# Design review: a minibinder against NarL

The target was the response regulatory domain of the nitrate/nitrite response regulator NarL from *Escherichia coli* O6:H1.

Target sequence: TILLIDDHPMLRTGVKQLISMAPDITVVGEASNGEQGIELAESLDPDLILLDLNMPGMNGLETLDKLREKSLSGRIVVFSVSNHEEDVVTALKRGADGYLLKDMEPEDLLKALHQAA

Starting binder sequence: MNSVYKNRREALREAKRRLRKLVEADPKADKKLYEKVVRKFEKLPKRELRKLIIILPSQKSGQKALRIFFRLLN

The predicted pose of the binder on its target:
């Protein structure tokens, strides 16, 4: 089960369509901001949270910190446009279980999500 | 579900394989840095090795991957 936390509706739709091609993973929730994402994560306890770092309001790293404060059983994987070394290292040191890029080929993204979930 | 890398040895082998592929494809990759990073991989528990396996598909530059992993593991 996957929770998408991302403020970009077209991207979420694309990711959902990609995930629908894999029978063993499903999107169980979507959030467009950090606060909504945290509420859903606590309610759903998904196997994987795919977290965007570039959201208005509560930024992604703040959301990551707050998610790590909850007693969640799943993994939190950052999904971002940035491949800067600093951003990747920071997210992973803050507790992210992985770091994926939005410009990945769809096939590679699906494989990575399957491995993370 | 999530059983592809059930033991540490398999996770280690896969992480090393993916990193080597990136390094061999990148003529700018520093071979000495690669060896340092692999030595650190050898000491990691399975959970950390799985993180590396998830990160590696998003990396296109062997040298950048080496710098990221060196910084992460130090």
């Amino acid at each position: 089960t996957i929770l998408l936390i991302d403020d970009h509706p077209m991207l979420r739709t694309g990711v959902k369509q990609l995930i629908s091609m894999a029978p063993d993973i499903t999107v169980v929730g979507e959030a467009s901001n950090g606060e909504q994402g945290i509420e859903l994560a606590e309610s759903l306890d998904p196997d994987l949270i795919l977290l965007d770092l570039n959201m208005p309001g509560m930024n992604g790293l703040e959301t990551l910190d707050k998610l790590r404060e909850k007693s969640l059983s799943g993994r939190i994987v950052v999904f971002s446009v940035s491949n800067h070394e600093e951003d990747v290292v920071t997210a992973l040191k803050r507790g992210a279980d992985g770091y994926l890029l939005k410009d990945m080929e769809p096939e590679d993204l699906l494989k990575a999500l399957h491995q993370a979930a | 579900m999530n059983s592809v890398y059930k033991n540490r040895r398999e996770a280690l082998r896969e992480a090393k394989r993916r990193l080597r592929k990136l390094v061999e494809a990148d003529p700018k990759a520093d071979k000495k840095l690669y060896e340092k990073v692999v030595r650190k991989f050898e000491k990691l528990p399975k959970r950390e090795l799985r993180k590396l396996i998830i990160i590696l598909p998003s990396q296109k530059s062997g040298q950048k991957a080496l710098r990221i992993f060196f910084r992460l593991l130090n």

All structures described here, and every gain, loss or lack of change, are computational estimates rather than measurements.

## 1. R50E

R50E, in binder helix 3, was predicted to be neutral. Arg50 had placed a positive charge beside the target's Arg75, whereas Glu50 formed a salt bridge with it. The better charge match brought no clear gain, and the starting design remained the parent.

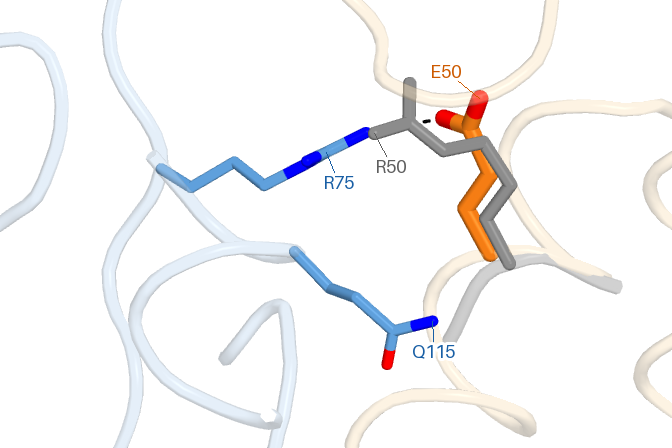
R50E beside target Arg75 and Gln115, with the old side chain in gray, the new one in orange and target residues in blue. Only one of the repeated predictions is pictured each time, with dashes for its possible hydrogen bonds; some don't hold up in repeat predictions, and the text doesn't count them.

## 2. V4K

V4K left predicted affinity essentially unchanged and was not kept. Neither valine nor lysine at this loop position near the binder's N-terminus made a lasting contact with the target.

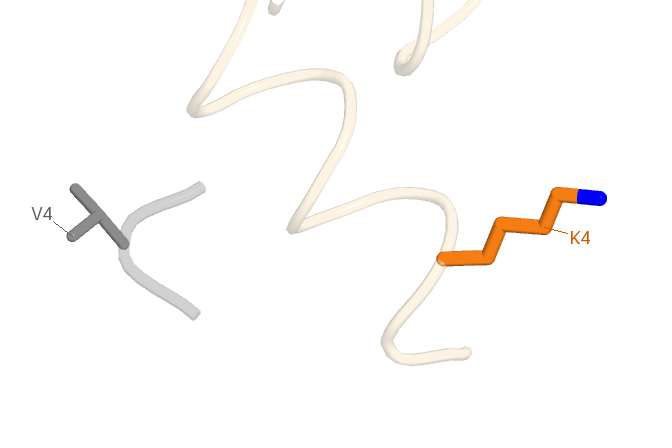
V4K, with the old binder overlaid on the new pose and no target residue near enough to draw.

## 3. M1S and I55V

With M1S and I55V, predicted affinity was higher, and this design became the parent. Binder residue 1 only grazed the target in either form. In helix 3, Val55 kept isoleucine's contacts with target Leu92 and Gly98, while neighboring Ile54 gained packing against target Val77, Leu100 and Gln115. The smaller valine may have let the helix settle closer, although neither substitution was tested alone.

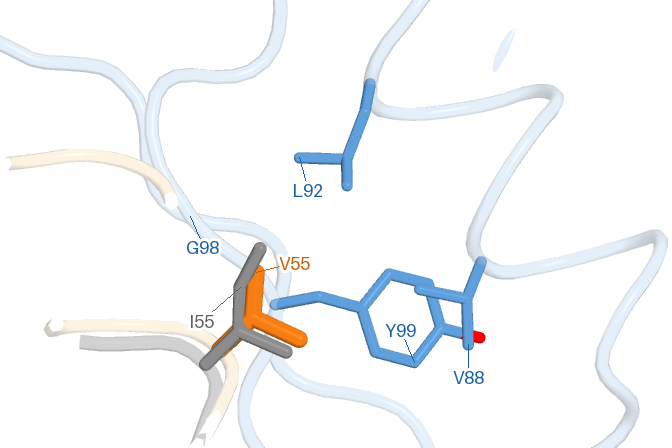
I55V with target Val88, Leu92, Gly98 and Tyr99.

## 4. R50L and K51I

The helix 3 pair R50L and K51I was predicted to be deleterious and was dropped. Leu50 only brushed target Arg75 and lacked Arg50's hydrogen bond to the target Gln115 backbone. Ile51 lay against target Asp97, as Lys51 had. Binder Arg47 gained a salt bridge to Asp97, but Ile54 lost its contact with Gln115. Hydrophobic side chains may be a poor match for this charged patch.

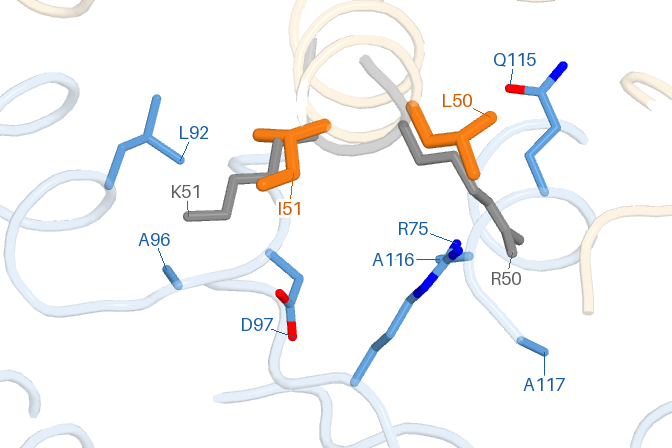
R50L and K51I near target Arg75, Asp97 and Gln115.

## 5. I53S

I53S had little effect on predicted affinity, so the parent stood. Both side chains at this helix 3 position barely reached target Gln115. Binder Arg18 and Ile54 lost their contacts with that glutamine, suggesting that these were dispensable.

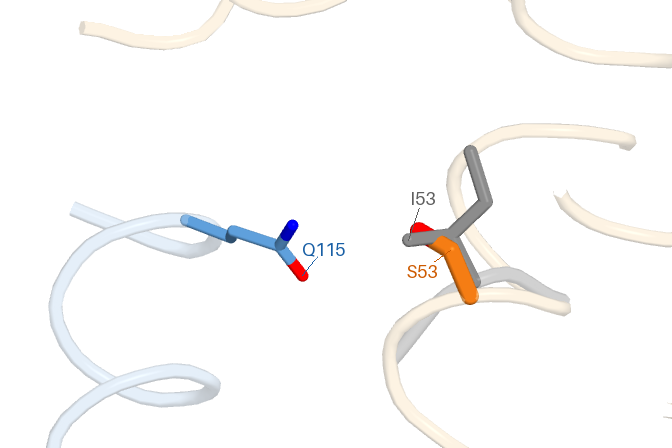
I53S beside target Gln115.

## 6. V55I and L72E

Combining V55I with L72E lowered predicted affinity, and neither was kept. The complex could not be modelled reliably, so the new contacts are unknown. In the parent, Val55 and helix 4's Leu72 both rested on target Leu92. A charge beside that hydrophobic residue, the return of the bulkier isoleucine, or both could explain the loss.

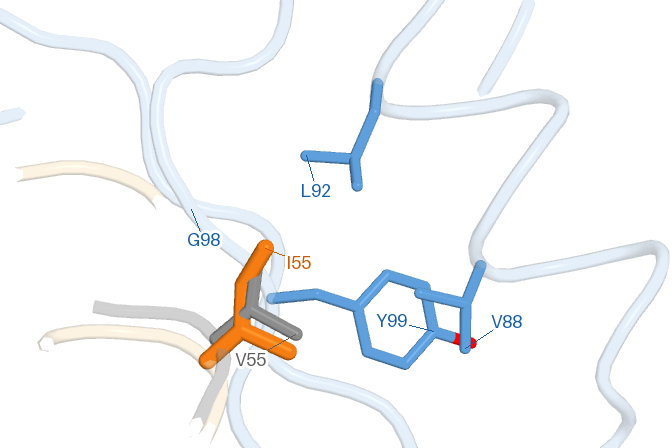
V55I with target Val88, Leu92, Gly98 and Tyr99.

## 7. R50N and K51R

R50N with K51R was predicted to be neutral and was not carried forward. Asn50 removed the like charge near target Arg75 but made no stable contact of its own. Arg51 retained lysine's packing against target Asp97, reached Leu92 and hydrogen-bonded to the backbone of Leu92 and Ala96. The contrast with design 4 suggests that this patch accepts polar pairs more readily than hydrophobic ones.

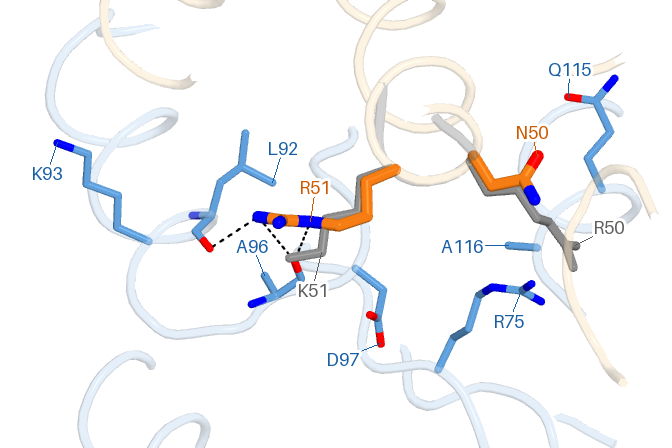
R50N and K51R near target Arg75, Leu92, Ala96 and Asp97.

## 8. K60N and R67E

After K60N and R67E, predicted affinity was lower, and the parent was retained. No dependable binding pose emerged. The binder's loop residue Lys60 had only skimmed target Asp103, whereas Arg67 in helix 4 had formed a salt bridge with target Glu85. Turning that attraction into repulsion is the likelier cause, though it was not isolated.

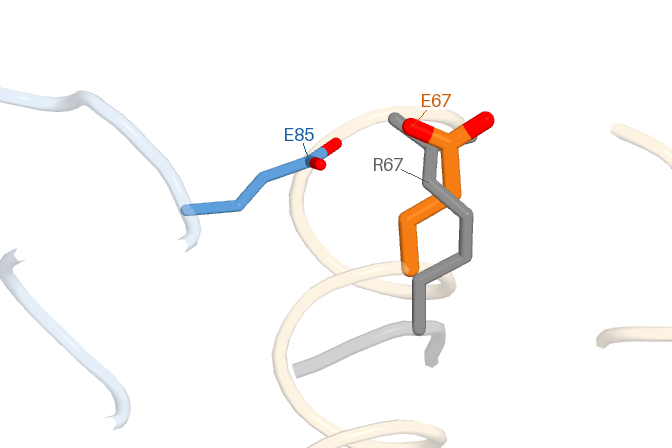
R67E beside target Glu85.

## 9. S58W and R67W

S58W and R67W together were predicted to be deleterious and were set aside. The binder's placement became uncertain. Ser58, in helix 3, had hydrogen-bonded to the target Tyr99 backbone while nestling against Leu100, Leu101 and Met104. Tryptophan may be too large there, and at position 67 it could not replace the salt bridge to target Glu85.

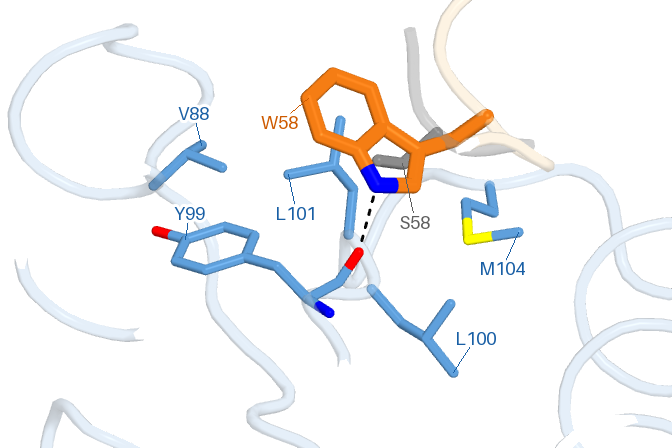
S58W with target Val88, Tyr99, Leu100, Leu101 and Met104.

## 10. R50E and S58Y

Pairing R50E with S58Y gave lower predicted affinity, so the parent stayed. Glu50 again paired with target Arg75, but Tyr58 lost serine's hydrogen bond and packing and only grazed target Leu101. New salt bridges from binder Arg47 and Lys60 to target Asp97 and Asp103, respectively, did not compensate. Since R50E alone had been neutral in an earlier parent, the bulky tyrosine was probably responsible.

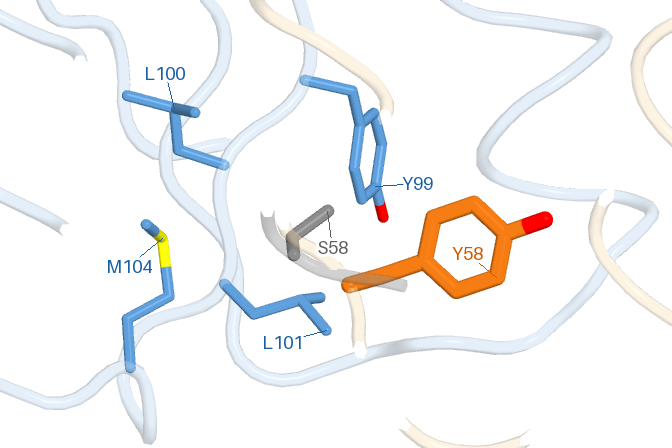
S58Y with target Tyr99, Leu100, Leu101 and Met104.

## 11. S1I and L72Y

The design carrying S1I and L72Y was predicted to be neutral and did not replace the parent. Ile1 lost serine's faint contact with target Ala117. Tyr72 preserved leucine's packing against target Leu92 and extended it to Lys93, without a net benefit for the pair.

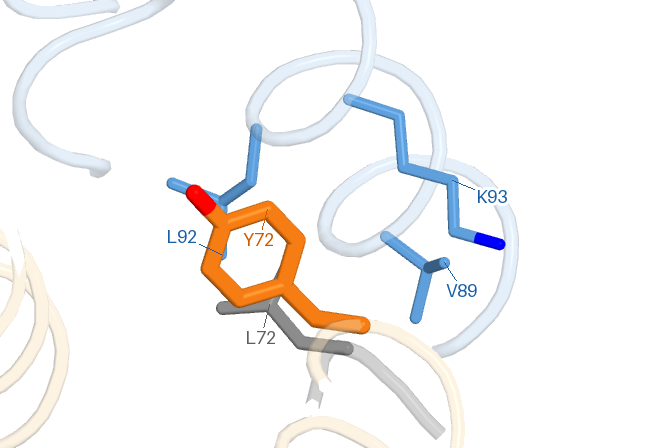
L72Y with target Val89, Leu92 and Lys93.

## 12. Y5F

Y5F, in the binder's N-terminal loop, left predicted affinity about level and was not adopted. Phe5 packed against target Gln115, which tyrosine had scarcely reached, and binder Lys60 gained a salt bridge to target Asp103. These loop contacts apparently added little.

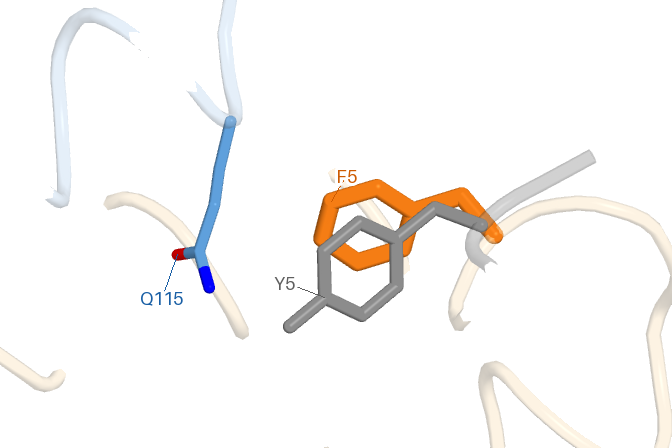
Y5F beside target Gln115.

## 13. R50N and I54Q

R50N and I54Q were jointly predicted to be neutral, leaving the parent in place. Ile54 had packed against target Val77, Gly98, Leu100, Gln115 and Ala116. Gln54 kept the Ala116 contact and formed hydrogen bonds to the target backbone at Ala112 and, through its own backbone, Tyr99. Asn50 lightly touched target Arg75 and Asp97. The new hydrogen bonds may have offset the lost packing.

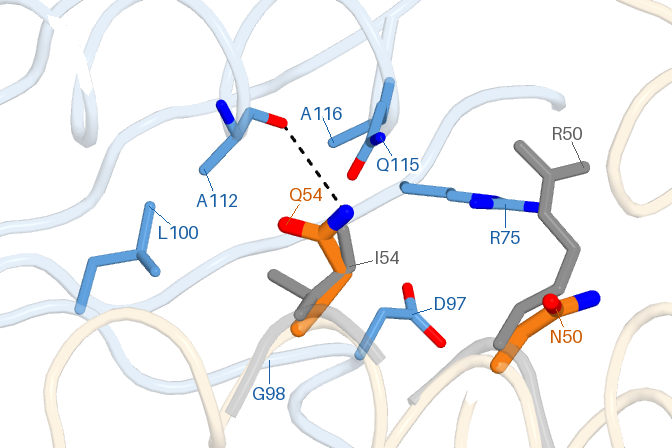
R50N and I54Q near target Arg75, Asp97, Leu100, Ala112 and Ala116.

## 14. R50W and K51L

With R50W and K51L, predicted affinity was much lower, and the design was discarded. There was no reliable pose from which to read contacts. As in design 4, two hydrophobic residues replaced those facing target Arg75 and Asp97, supporting the inference that this patch prefers polar partners.

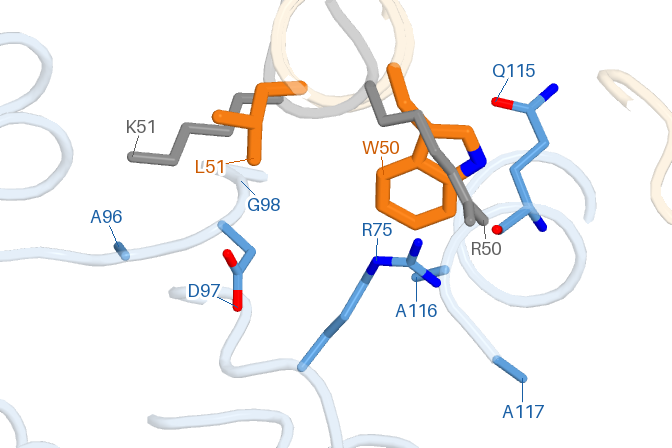
R50W and K51L near target Arg75, Asp97 and Gln115.

## 15. L72Y

L72Y alone was predicted to be beneficial and entered the parent. Where leucine had contacted only target Leu92, the larger ring also reached Lys93, whose long aliphatic stem can pack against aromatics. Binder Asn2 also gained a backbone hydrogen bond with target Ala117. Design 11 differed only by S1I, which may have masked the benefit by altering the N-terminus.

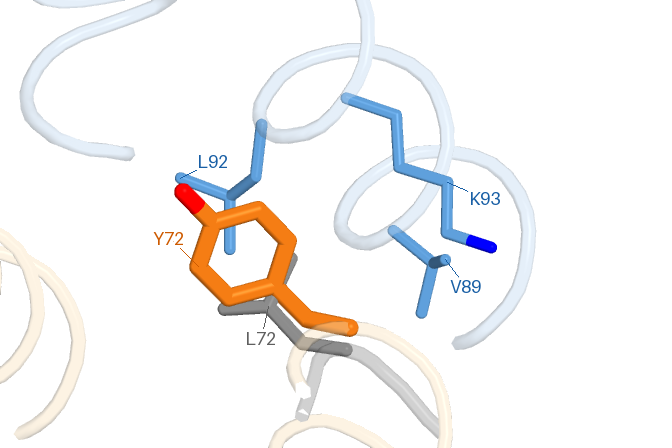
L72Y with target Val89, Leu92 and Lys93.

## 16. P57M and K64L

P57M and K64L raised predicted affinity, and both were carried forward. In helix 3, Pro57 had hardly touched target Met104, whereas Met57 packed against target Lys111, Ala112 and Gln115. In helix 4, Leu64 exchanged lysine's hydrogen bond to the target Asn83 backbone for packing against Glu85.

Binder Ser58 gained a hydrogen bond to the target Leu101 backbone, while binder Asn2 and Arg18 lost their hydrogen bonds to the target. Broader packing and removal of a helical proline are plausible reasons for the gain, but the two substitutions were not separated.

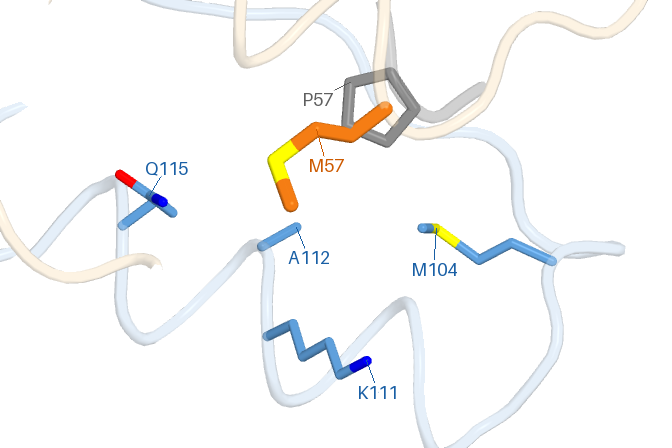
P57M with target Met104, Lys111, Ala112 and Gln115.

## 17. R50E

In this parent, R50E was predicted to be beneficial and was kept. Glu50 gave up arginine's hydrogen bond to the target Gln115 backbone and replaced the repulsion at Arg75 with a salt bridge. The same bridge had formed in neutral design 1, so its value seems to depend on the surrounding sequence. The contacts do not show why.

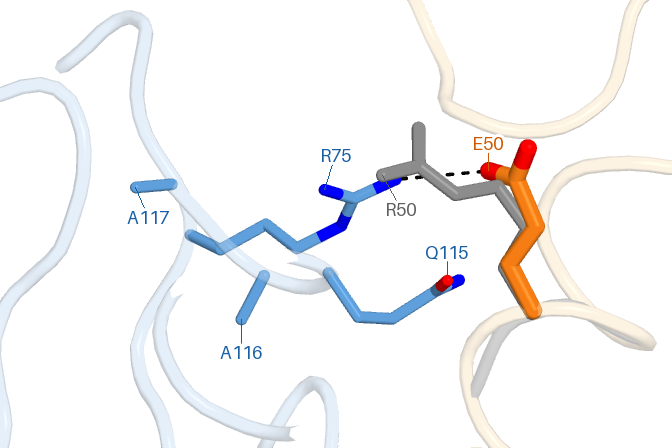
R50E with target Arg75, Gln115, Ala116 and Ala117.

## 18. V4K

V4K was again predicted to be neutral and was left out. Binder Val4 now lay against target Gln115, and lysine did the same. Binder Ser58 lost its hydrogen bond to target Leu101 at no evident cost.

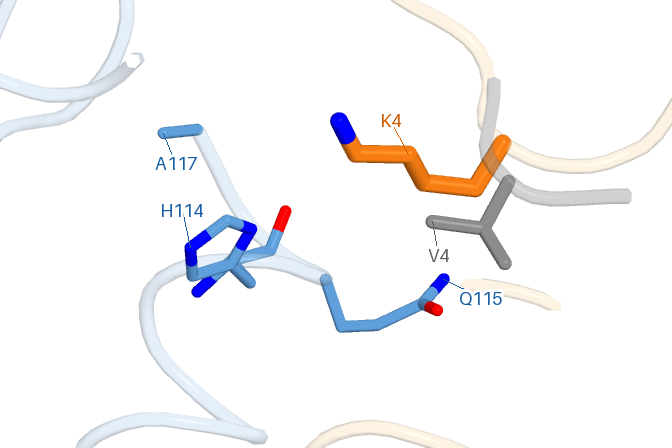
V4K with target His114, Gln115 and Ala117.

## 19. S58P

S58P made no clear difference to predicted affinity, and serine was retained. Proline lost the hydrogen bonds to the target Tyr99 and Leu101 backbone but kept the packing against Leu100, Leu101 and Met104. Taken with the tryptophan and tyrosine designs, this suggests that a compact fit mattered more here than hydrogen bonding.

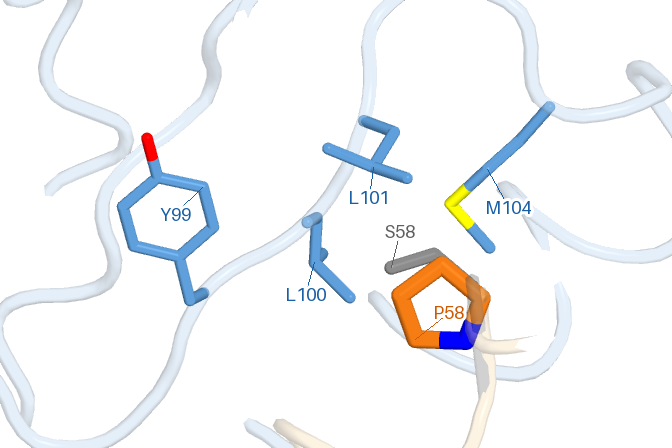
S58P with target Tyr99, Leu100, Leu101 and Met104.

## The best design and what the target wants

Design 17 was the best overall, with much higher predicted affinity than the start and a confidently modelled interface. It carried M1S, R50E, I55V, P57M, K64L and L72Y.

Final binder sequence: SNSVYKNRREALREAKRRLRKLVEADPKADKKLYEKVVRKFEKLPKRELEKLIIVLMSQKSGQLALRIFFRYLN

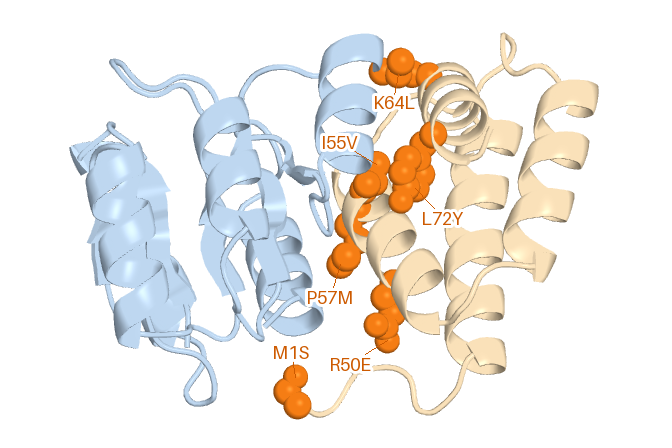
The final complex, with the target in pale blue, the binder in pale orange and side chains that differ from the start as orange spheres.

The predictions favor an interface carried by binder helices 3 and 4. On helix 3, they support Val55 against target Leu92 and Gly98, and a long hydrophobic residue such as Met57 against target Lys111, Ala112 and Gln115, though each arrived with a second substitution. Position 54 accepts isoleucine for packing or glutamine for hydrogen bonding. Position 58 suits a compact serine or proline against target Leu100, Leu101 and Met104. At the charged patch, the predictions favor Glu50 opposite target Arg75, and lysine or arginine at 51 beside target Asp97.

On helix 4, the favored arrangement has Tyr72 across target Leu92 and Lys93, Leu64 and Ile68 packing around target Glu85, and Arg67 and Arg71 forming salt bridges to that glutamate. Substitutions at binder positions 4, 5 and 53 made little predicted difference.

The predictions argue against hydrophobic pairs at 50 and 51, large aromatics at 58, loss of the positive charge at 67 and an acid at 72. Each of these warnings rests on double substitutions. A neutral substitution with sensible chemistry can be worth retesting alone or in a later parent, as L72Y and R50E showed.